# Reshaping a minibinder against a periplasmic heavy metal sensor

The binder covered a mostly helical surface on a periplasmic heavy metal sensor from Flavobacteriaceae. At one end lay a loop and a cluster of hydrophobic side chains; from there the site ran along a helix bearing aromatic, aliphatic and charged residues to a proline at its start.

Target sequence: MRIKGSTILLLGLLFAQVNFAQMADCTLGLGGKDTEVIIKVFHLNEEQKSQLDMWVAEYQLSSRLIQEEVDQLLESHPQKTPEDLEKLAVKYNTLKTKLFNISRAYDQELIALFDQRQYEVYLELCNEVNRKPMSKSANEH

Starting binder, 81 residues: MVELEDLSEELQERLEEILEKFKKEISGGFFGGIKYIKFLNKVSSKESFMEFLKEEYDLEVDEDEEDDFYIVFMRKFLRLQ

A model of the two together, with the target as the first chain:
Amino acid sequence: MRIKGSTILLLGLLFAQVNFAQMADCTLGLGGKDTEVIIKVFHLNEEQKSQLDMWVAEYQLSSRLIQEEVDQLLESHPQKTPEDLEKLAVKYNTLKTKLFNISRAYDQELIALFDQRQYEVYLELCNEVNRKPMSKSANEH
Amino acid sequence: MVELEDLSEELQERLEEILEKFKKEISGGFFGGIKYIKFLNKVSSKESFMEFLKEEYDLEVDEDEEDDFYIVFMRKFLRLQ
């Protein structure tokens, strides 16, 4: 059971970083505006592009109700005082984080399809923006 | 309701400049979504937002204008996406 040793080590590292420094995941934002940029920057082949198009469609279906909730929040929440806007921003951030997590799951699937050259480009970009690269292997298990 | 026109002319110009810069960063760039979430975290508190303006844009908003600037900025910023 190789995952037992890796899981314990990973949990230990997470605790240490939570206390002193955290690095956000290096996400691509699948389902957003950057589909054409992703294709160009990583030189996706036709099979990868077809899979990406399918995942973009799945993201749109999975995110629809959350997007509607965002719209309702912006339409109905008080926005007169700084305290109103601070409370609104917290609720808005919660909903956007849910959308981000859905997109992140699809980003992981796309990165798993990268060949070595594509993944090296990804690592370089993540380093440039100071973000933690996601593993090319979707599971270490 | 506080509106853009209620701010001093200097702050109106800086607010629009900063919003236009954000709009470009989140609309047309690689990792646009990451940049938007990053900025959203910075603007979720008036205090952290004012520190961000000073550090990144060399803008110090006078204490008596901070509330109005924050209100106008946030109402526009949350609608960029």
């Amino acid at each position: 059971m190789r995952i037992k040793g890796s899981t314990i080590l990973l949990l230990g590292l997470l605790f240490a970083q939570v206390n002193f420094a955290q690095m956000a995941d290096c996400t691509l934002g699948l389902g957003g505006k950057d589909t054409e940029v992703i294709i160009k920057v990583f030189h996706l082949n036709e099979e990868q592009k077809s899979q990406l198009d399918m995942w973009v469609a799945e993201y749109q279906l999975s995110s629809r109700l959350i997007q509607e909730e965002v719209d309702q929040l912006l339409e109905s929440h008080p926005q007169k005082t700084p305290e109103d806007l601070e409370k609104l921003a917290v609720k808005y951030n919660t909903l956007k984080t849910k959308l981000f997590n859905i997109s992140r799951a699809y980003d992981q699937e796309l990165i798993a399809l990268f060949d070595q050259r594509q993944y090296e480009v990804y690592l370089e970009l993540c380093n440039e923006v100071n973000r933690k690269p996601m593993s090319k292997s979707a599971n270490e298990h | 309701m506080v509106e853009l026109e209620d701010l001093s002319e200097e702050l109106q110009e800086r607010l629009e400049e900063i919003l236009e810069k954000f709009k470009k960063e989140i609309s047309g760039g690689f990792f646009g979504g990451i940049k938007y979430i990053k900025f959203l975290n910075k603007v979720s508190s008036k205090e952290s937002f004012m520190e961000f303006l000073k550090e990144e844009y060399d803008l110090e908003v006078d204490e008596d204008e901070e509330d109005d600037f924050y209100i106008v900025f946030m109402r526009k910023f949350l609608r960029l996406q």

The binder's Phe30 and Phe31 rested on the loop and hydrophobic cluster, its second helix lay against target Tyr92, Asn93 and Lys96, and its fourth covered the region around target Pro82 and Leu85. All structures and binding effects here were computed by a prediction model, not measured at the bench. Each mutant was built on and compared with the template, the best design up to that point.

## I37L

I37L was predicted to boost binding greatly. In the binder's second helix, Ile37 had only grazed target Lys96, whereas leucine packed against both Lys96 and Phe100. Leucine branches farther from the backbone, which probably let it reach the lysine's aliphatic stem and the ring. This mutant became the template.

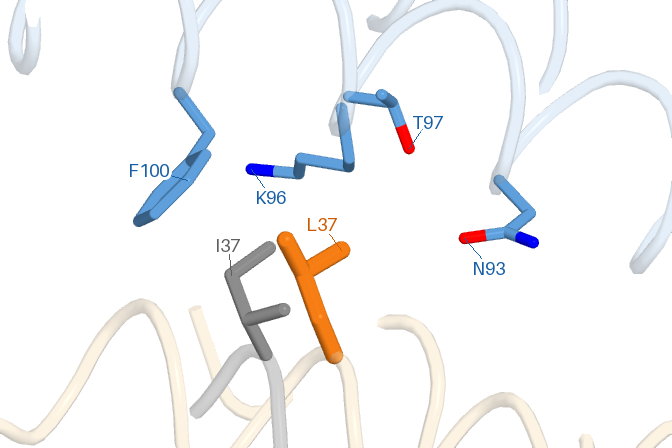
I37L beside target Asn93, Lys96, Thr97 and Phe100, with the old side chain gray, the new one orange and target residues blue. These views use one predicted model apiece and draw its polar contacts as dashes; the text counts only contacts that most of the models share.

## Y36F+S45T

Predicted affinity increased with Y36F+S45T, and both swaps were carried forward. Binder Phe36 still lay against target Tyr92, without the tyrosine's hydrogen bond. In the loop after the second helix, Thr45 packed on target Glu86, which serine had scarcely reached, and binder Tyr70 gained contact with target Leu85. Closer packing may explain the gain, but neither swap was tested alone.

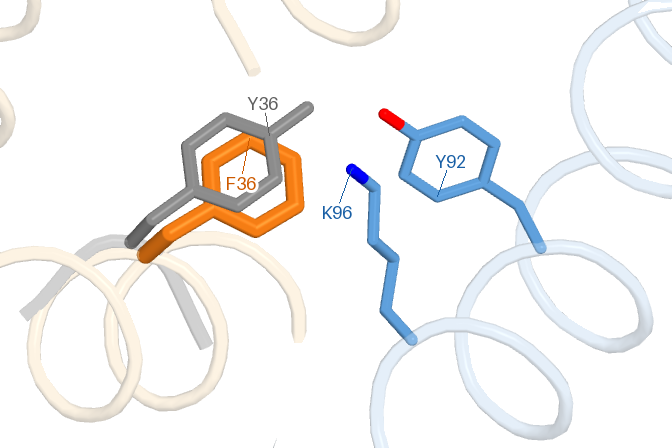
Y36F with target Tyr92 and Lys96.

## G33M

G33M came out behind in the prediction and was set aside. Binder Gly33, early in the second helix, had made no lasting contact. Methionine reached target Phe100, but the hydrogen bond between binder Asn41 and target Asn93 disappeared. Accommodating the larger side chain may have disturbed the seating of the helix.

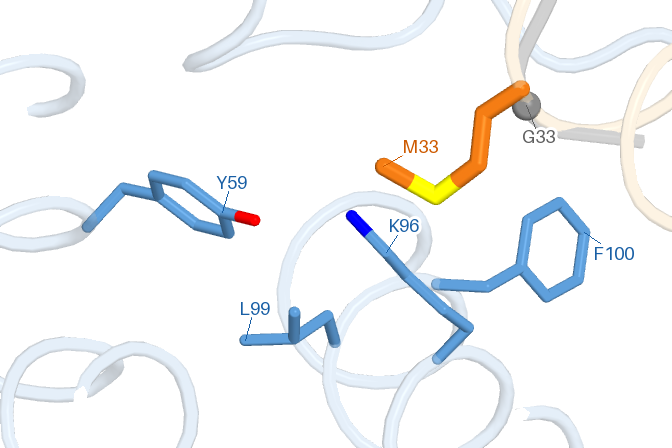
G33M with target Tyr59, Lys96, Leu99 and Phe100.

## G33M+I34A

With G33M+I34A, predicted affinity was higher. Binder Met33 again met target Phe100, while trimming Ile34 to alanine gave up target Ala24 but kept Phe100. Since methionine alone had been unfavorable, the smaller neighbor made the difference in this setting, perhaps by relieving crowding around the ring. Alanine was never tried without methionine, and the pair entered the template together.

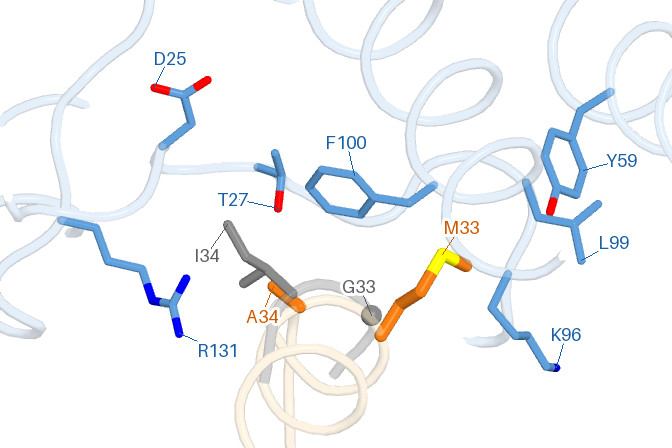
G33M+I34A with nearby target residues, including Tyr59, Lys96, Leu99 and Phe100.

## S27E

S27E left predicted affinity about the same. Ser27, in the binder's first helix, had no stable partner; glutamate formed a salt bridge with target Lys33, and binder Lys46 picked up target Pro82. The bridge may have barely repaid the cost of drawing its charges away from water. The template kept serine.

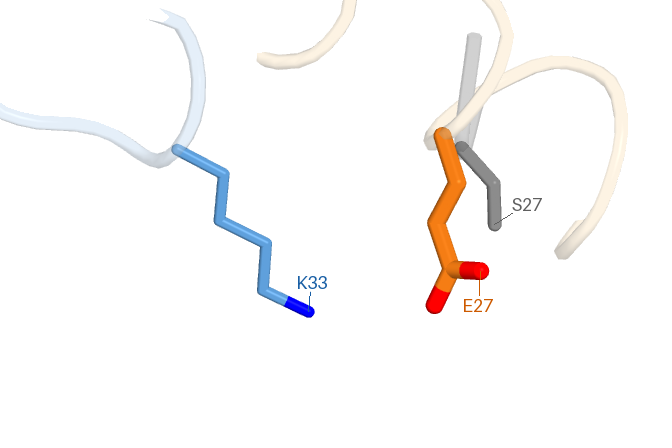
S27E with target Lys33.

## F31S

By the model, F31S was about as likely to bind as the template, and it was not adopted. Binder Phe31, in the loop before the second helix, had packed on target Cys26, Val129 and Arg131. Serine instead nestled against target Thr27, hydrogen-bonding to its side chain and backbone, while binder Met33 gained target Leu99. The new contacts apparently offset the lost ring.

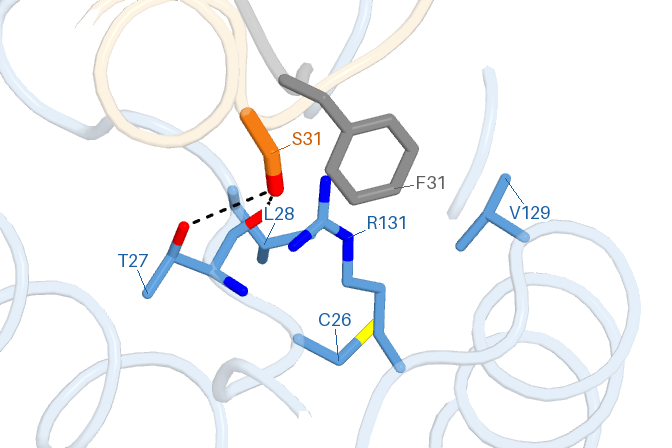
F31S with target Cys26, Thr27, Leu28, Val129 and Arg131.

## K38E

K38E was predicted to boost binding. Lys38, on the binder's second helix, had lacked a steady partner, but glutamate made a salt bridge with target Arg131. Reversing the charge suited a position within reach of an arginine, and Glu38 joined the template.

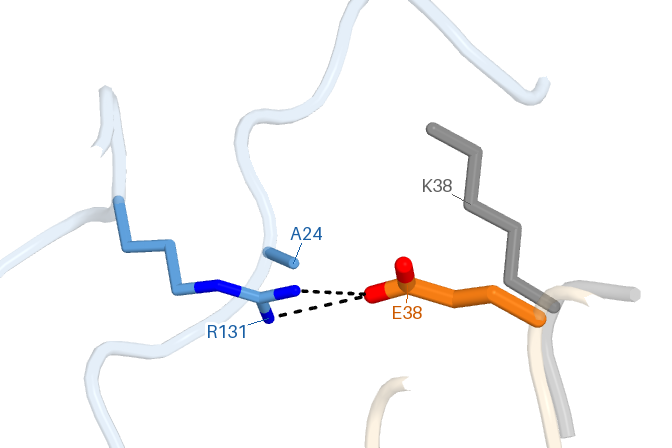
K38E with target Ala24 and Arg131.

## K24E

Predicted affinity hardly moved with K24E. Neither lysine nor glutamate at this position in the binder's first helix engaged the target, so this charge reversal had no evident partner to act on. The template stayed as it was.

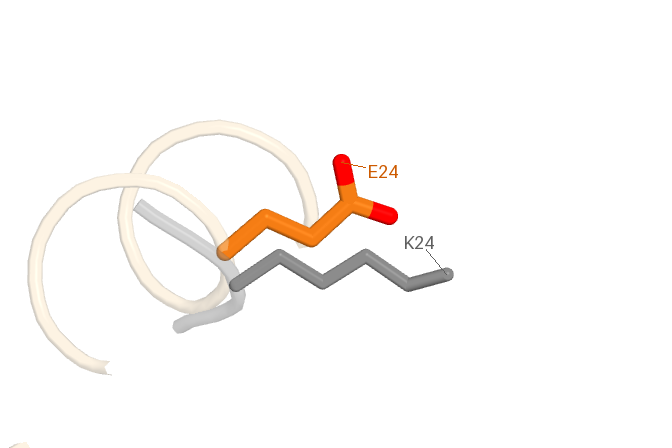
K24E, with no target residue near enough to be drawn.

## L37A+D67M

L37A+D67M fell far behind in the prediction and was discarded. Binder Ala37 lost leucine's contacts with target Lys96 and Phe100, while Met67, in the fourth helix, touched target Pro82 as aspartate had. The missing leucine was the likelier cause, given its earlier effect, although the methionine could have contributed.

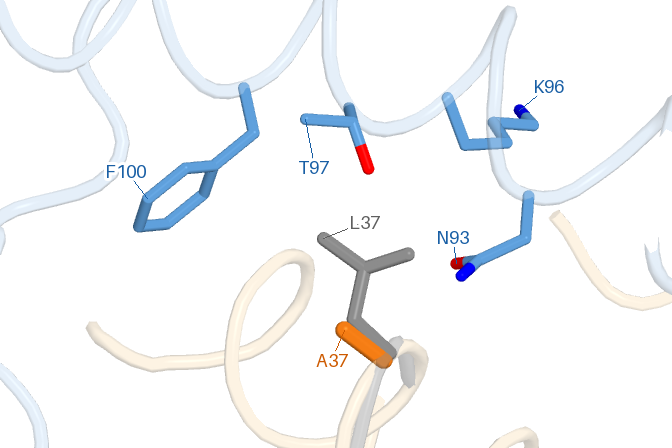
L37A with target Asn93, Lys96, Thr97 and Phe100.

## K35R

K35R made no real difference to predicted binding and was not kept. Lys35, in the binder's second helix, had just brushed target Arg131. Arginine placed a positive charge close to it, but these flexible side chains could presumably tolerate the repulsion.

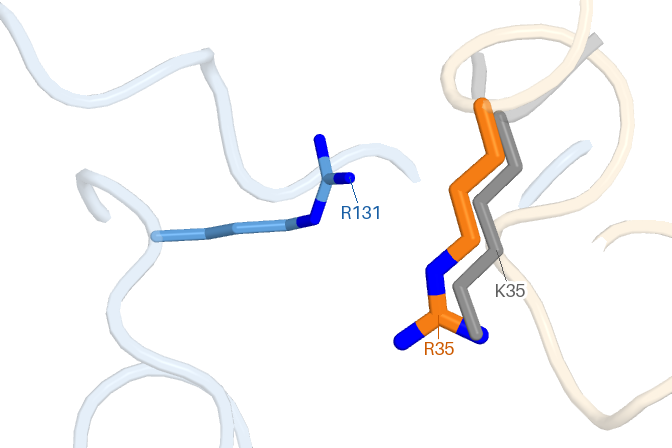
K35R with target Arg131.

## F36Q

F36Q came out level in the prediction. Binder Phe36 had been packing on target Tyr92 and Lys96; glutamine replaced that with a hydrogen bond to Tyr92, and binder Leu37 gained target Thr97. A ring therefore seemed dispensable here, though the template retained it.

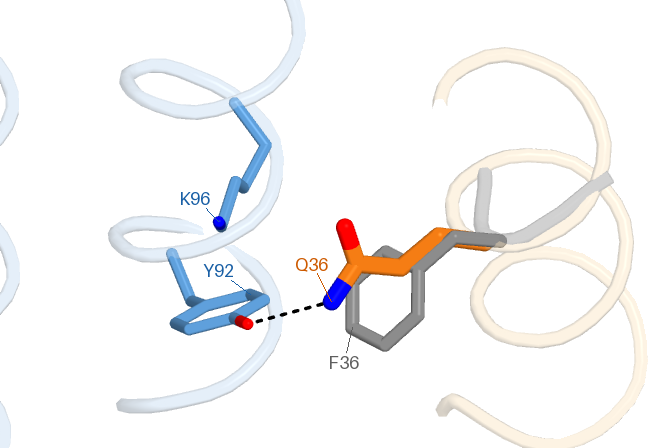
F36Q with target Tyr92 and Lys96.

## Y70D

Predicted affinity decreased sharply with Y70D, and the swap was dropped. Tyr70, on the binder's fourth helix, had covered target Pro82, Leu85 and Glu86, whereas aspartate only skimmed Pro82. Binder Lys46 and Ile71 found new contacts, but the hydrogen bonds from binder Asn41, Lys46 and Arg79 to target Asn93, Glu86 and Gln79, respectively, were lost. Removing the ring and putting an acid near Glu86 probably unsettled the wider interface.

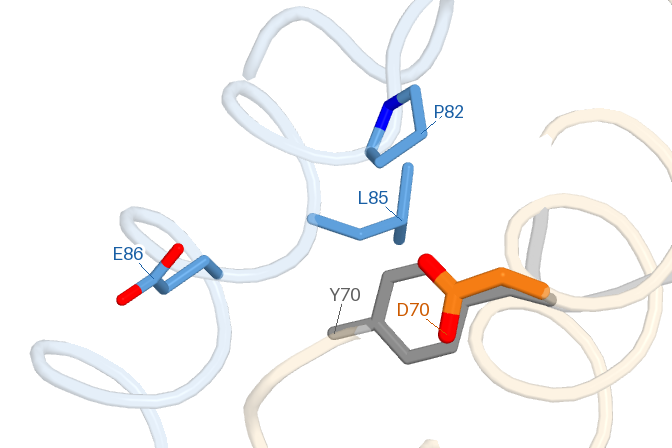
Y70D with target Pro82, Leu85 and Glu86.

## L37R+R75G

The L37R+R75G mutant was less likely to bind, by the model, and went no further. Binder Arg37 kept target Phe100 but lost Lys96, whose charge it shared. Gly75 gave up arginine's packing on target Gln79 and nearly all contact with Leu85; glycine also tends to weaken helices. Either swap could have been responsible.

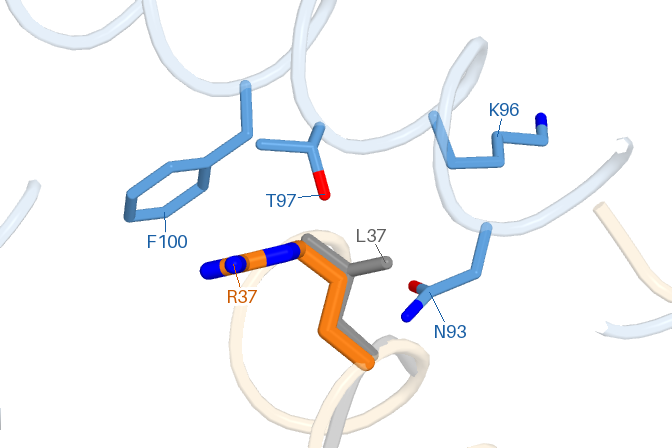
L37R with target Asn93, Lys96, Thr97 and Phe100.

## F31Q

F31Q came out ahead in the prediction and became the template. Binder Gln31 gave up the ring's contacts with target Cys26 and Val129, but hydrogen-bonded to the Thr27 backbone and still packed on Arg131. Neighboring Phe30 gained target Asp34. Serine had also bonded to that backbone, so glutamine's advantage may have lain in being long enough to keep Arg131 too, though Glu38 had arrived in the meantime.

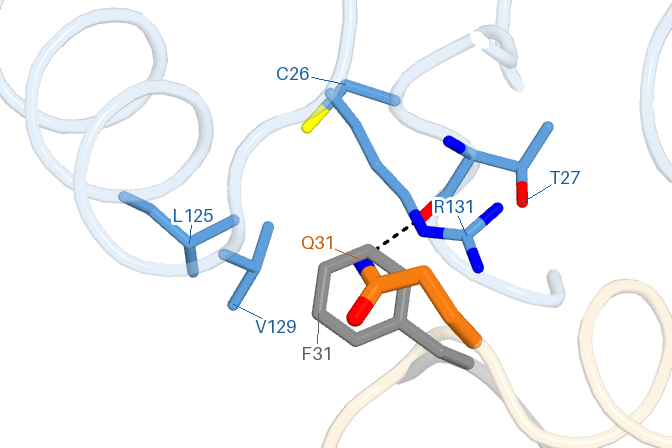
F31Q with target Cys26, Thr27, Leu125, Val129 and Arg131.

## M1Y+L78N

Predicted affinity was essentially unchanged by M1Y+L78N, and neither swap was retained. At the binder's N-terminus, tyrosine lost methionine's faint contact with target Gln79. In the fourth helix, Asn78 lost target Leu88 but preserved packing on Leu74 and Tyr92 and the backbone hydrogen bond to Tyr92. Elsewhere, binder Phe36, Leu37 and Leu40 gained contacts while Met33, Tyr70 and Arg79 lost some, and these shifts may have balanced out.

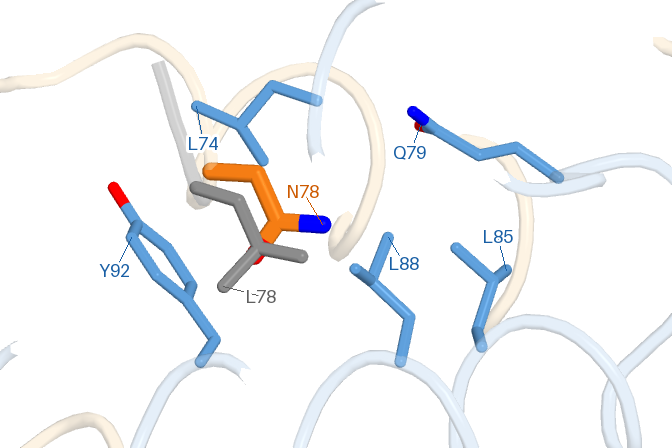
L78N with target Leu74, Gln79, Leu85, Leu88 and Tyr92.

## E38N

E38N was predicted to diminish binding, so glutamate stayed. The shorter, neutral asparagine at binder position 38 lost the salt bridge to target Arg131, and new packing of binder Arg79 on target Leu74 did not compensate. This suggested that glutamate contributed an attraction of its own, beyond removing the original lysine.

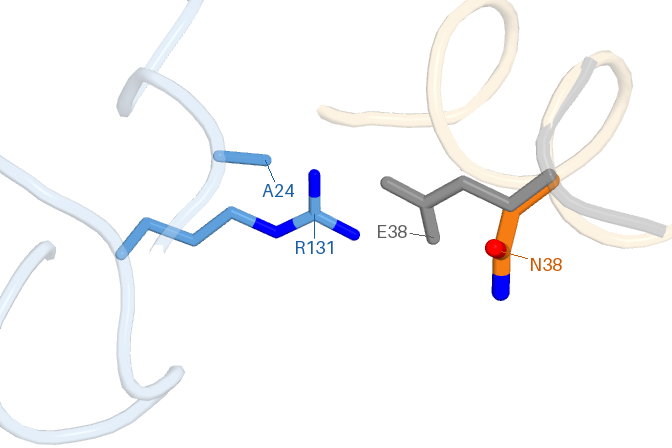
E38N with target Ala24 and Arg131.

## Y70F

Y70F neither raised nor lowered predicted affinity appreciably, and the template kept tyrosine. Binder Phe70 covered target Pro82, Leu85 and Glu86 just as before. Set beside the aspartate result, this implied that the ring mattered and the hydroxyl added little.

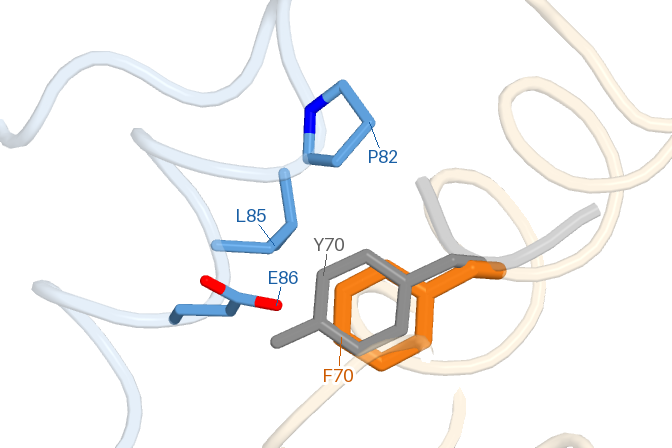
Y70F with target Pro82, Leu85 and Glu86.

## Q81F

The prediction put Q81F on a par with the template, and it was not taken up. At the binder's C-terminus, packing by Gln81 on target Lys96 gave way to a hydrogen bond from the backbone of Phe81, while binder Met33 lost target Ser103. The ring itself found no steady partner, which may explain the small effect.

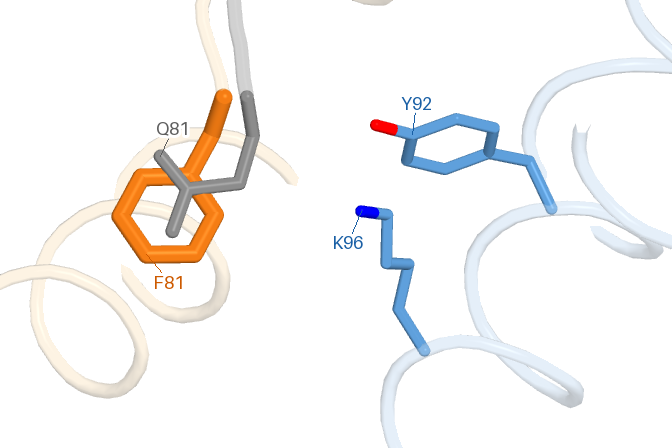
Q81F with target Tyr92 and Lys96.

## The final design

The best design was the F31Q mutant, carrying F31Q+G33M+I34A+Y36F+I37L+K38E+S45T relative to the start. Its predicted affinity was far higher than that of the starting binder, and the model was confident in its interface.

Final sequence: MVELEDLSEELQERLEEILEKFKKEISGGFQGMAKFLEFLNKVSTKESFMEFLKEEYDLEVDEDEEDDFYIVFMRKFLRLQ

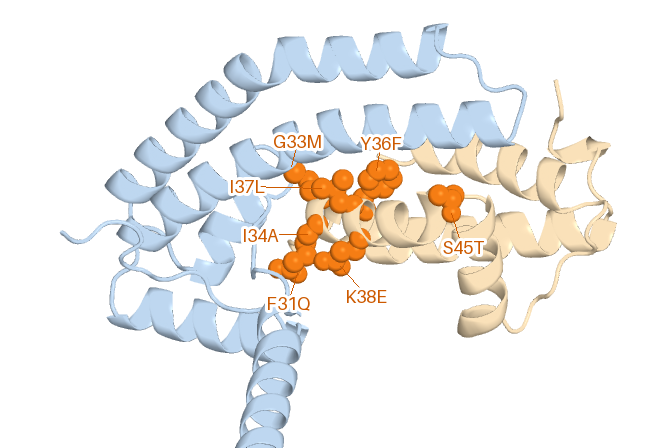
The final complex, with the target pale blue, the binder pale orange and side chains that differ from the start as orange spheres.

## What this target wants from a binder

The predictions favored leucine at binder position 37, against target Lys96 and Phe100, and an aromatic ring at 70, over target Pro82, Leu85 and Glu86. Methionine at 33 was favored only when position 34 shrank to alanine. Near target Arg131, they preferred glutamate at 38 for the salt bridge and glutamine at 31, which also reached the Thr27 backbone.

Binder Phe30 filled the hydrophobic cluster around target Leu28, Val37, Ile38, Phe42 and Leu125; Ile71 and Met74 covered Leu85; and Asn41 bonded to Asn93. These positions were never swapped, so their importance was inferred from contacts alone. Position 36 accepted either a ring or an amide against target Tyr92.

The predictions argued against a short acid at 70, methionine at 33 beside isoleucine at 34, and lysine or asparagine at 38. Alanine and arginine at 37 also looked unfavorable, though each came with another swap. Added acids in the first helix and aromatics at the chain ends brought no predicted gain, even where a new salt bridge or hydrogen bond appeared.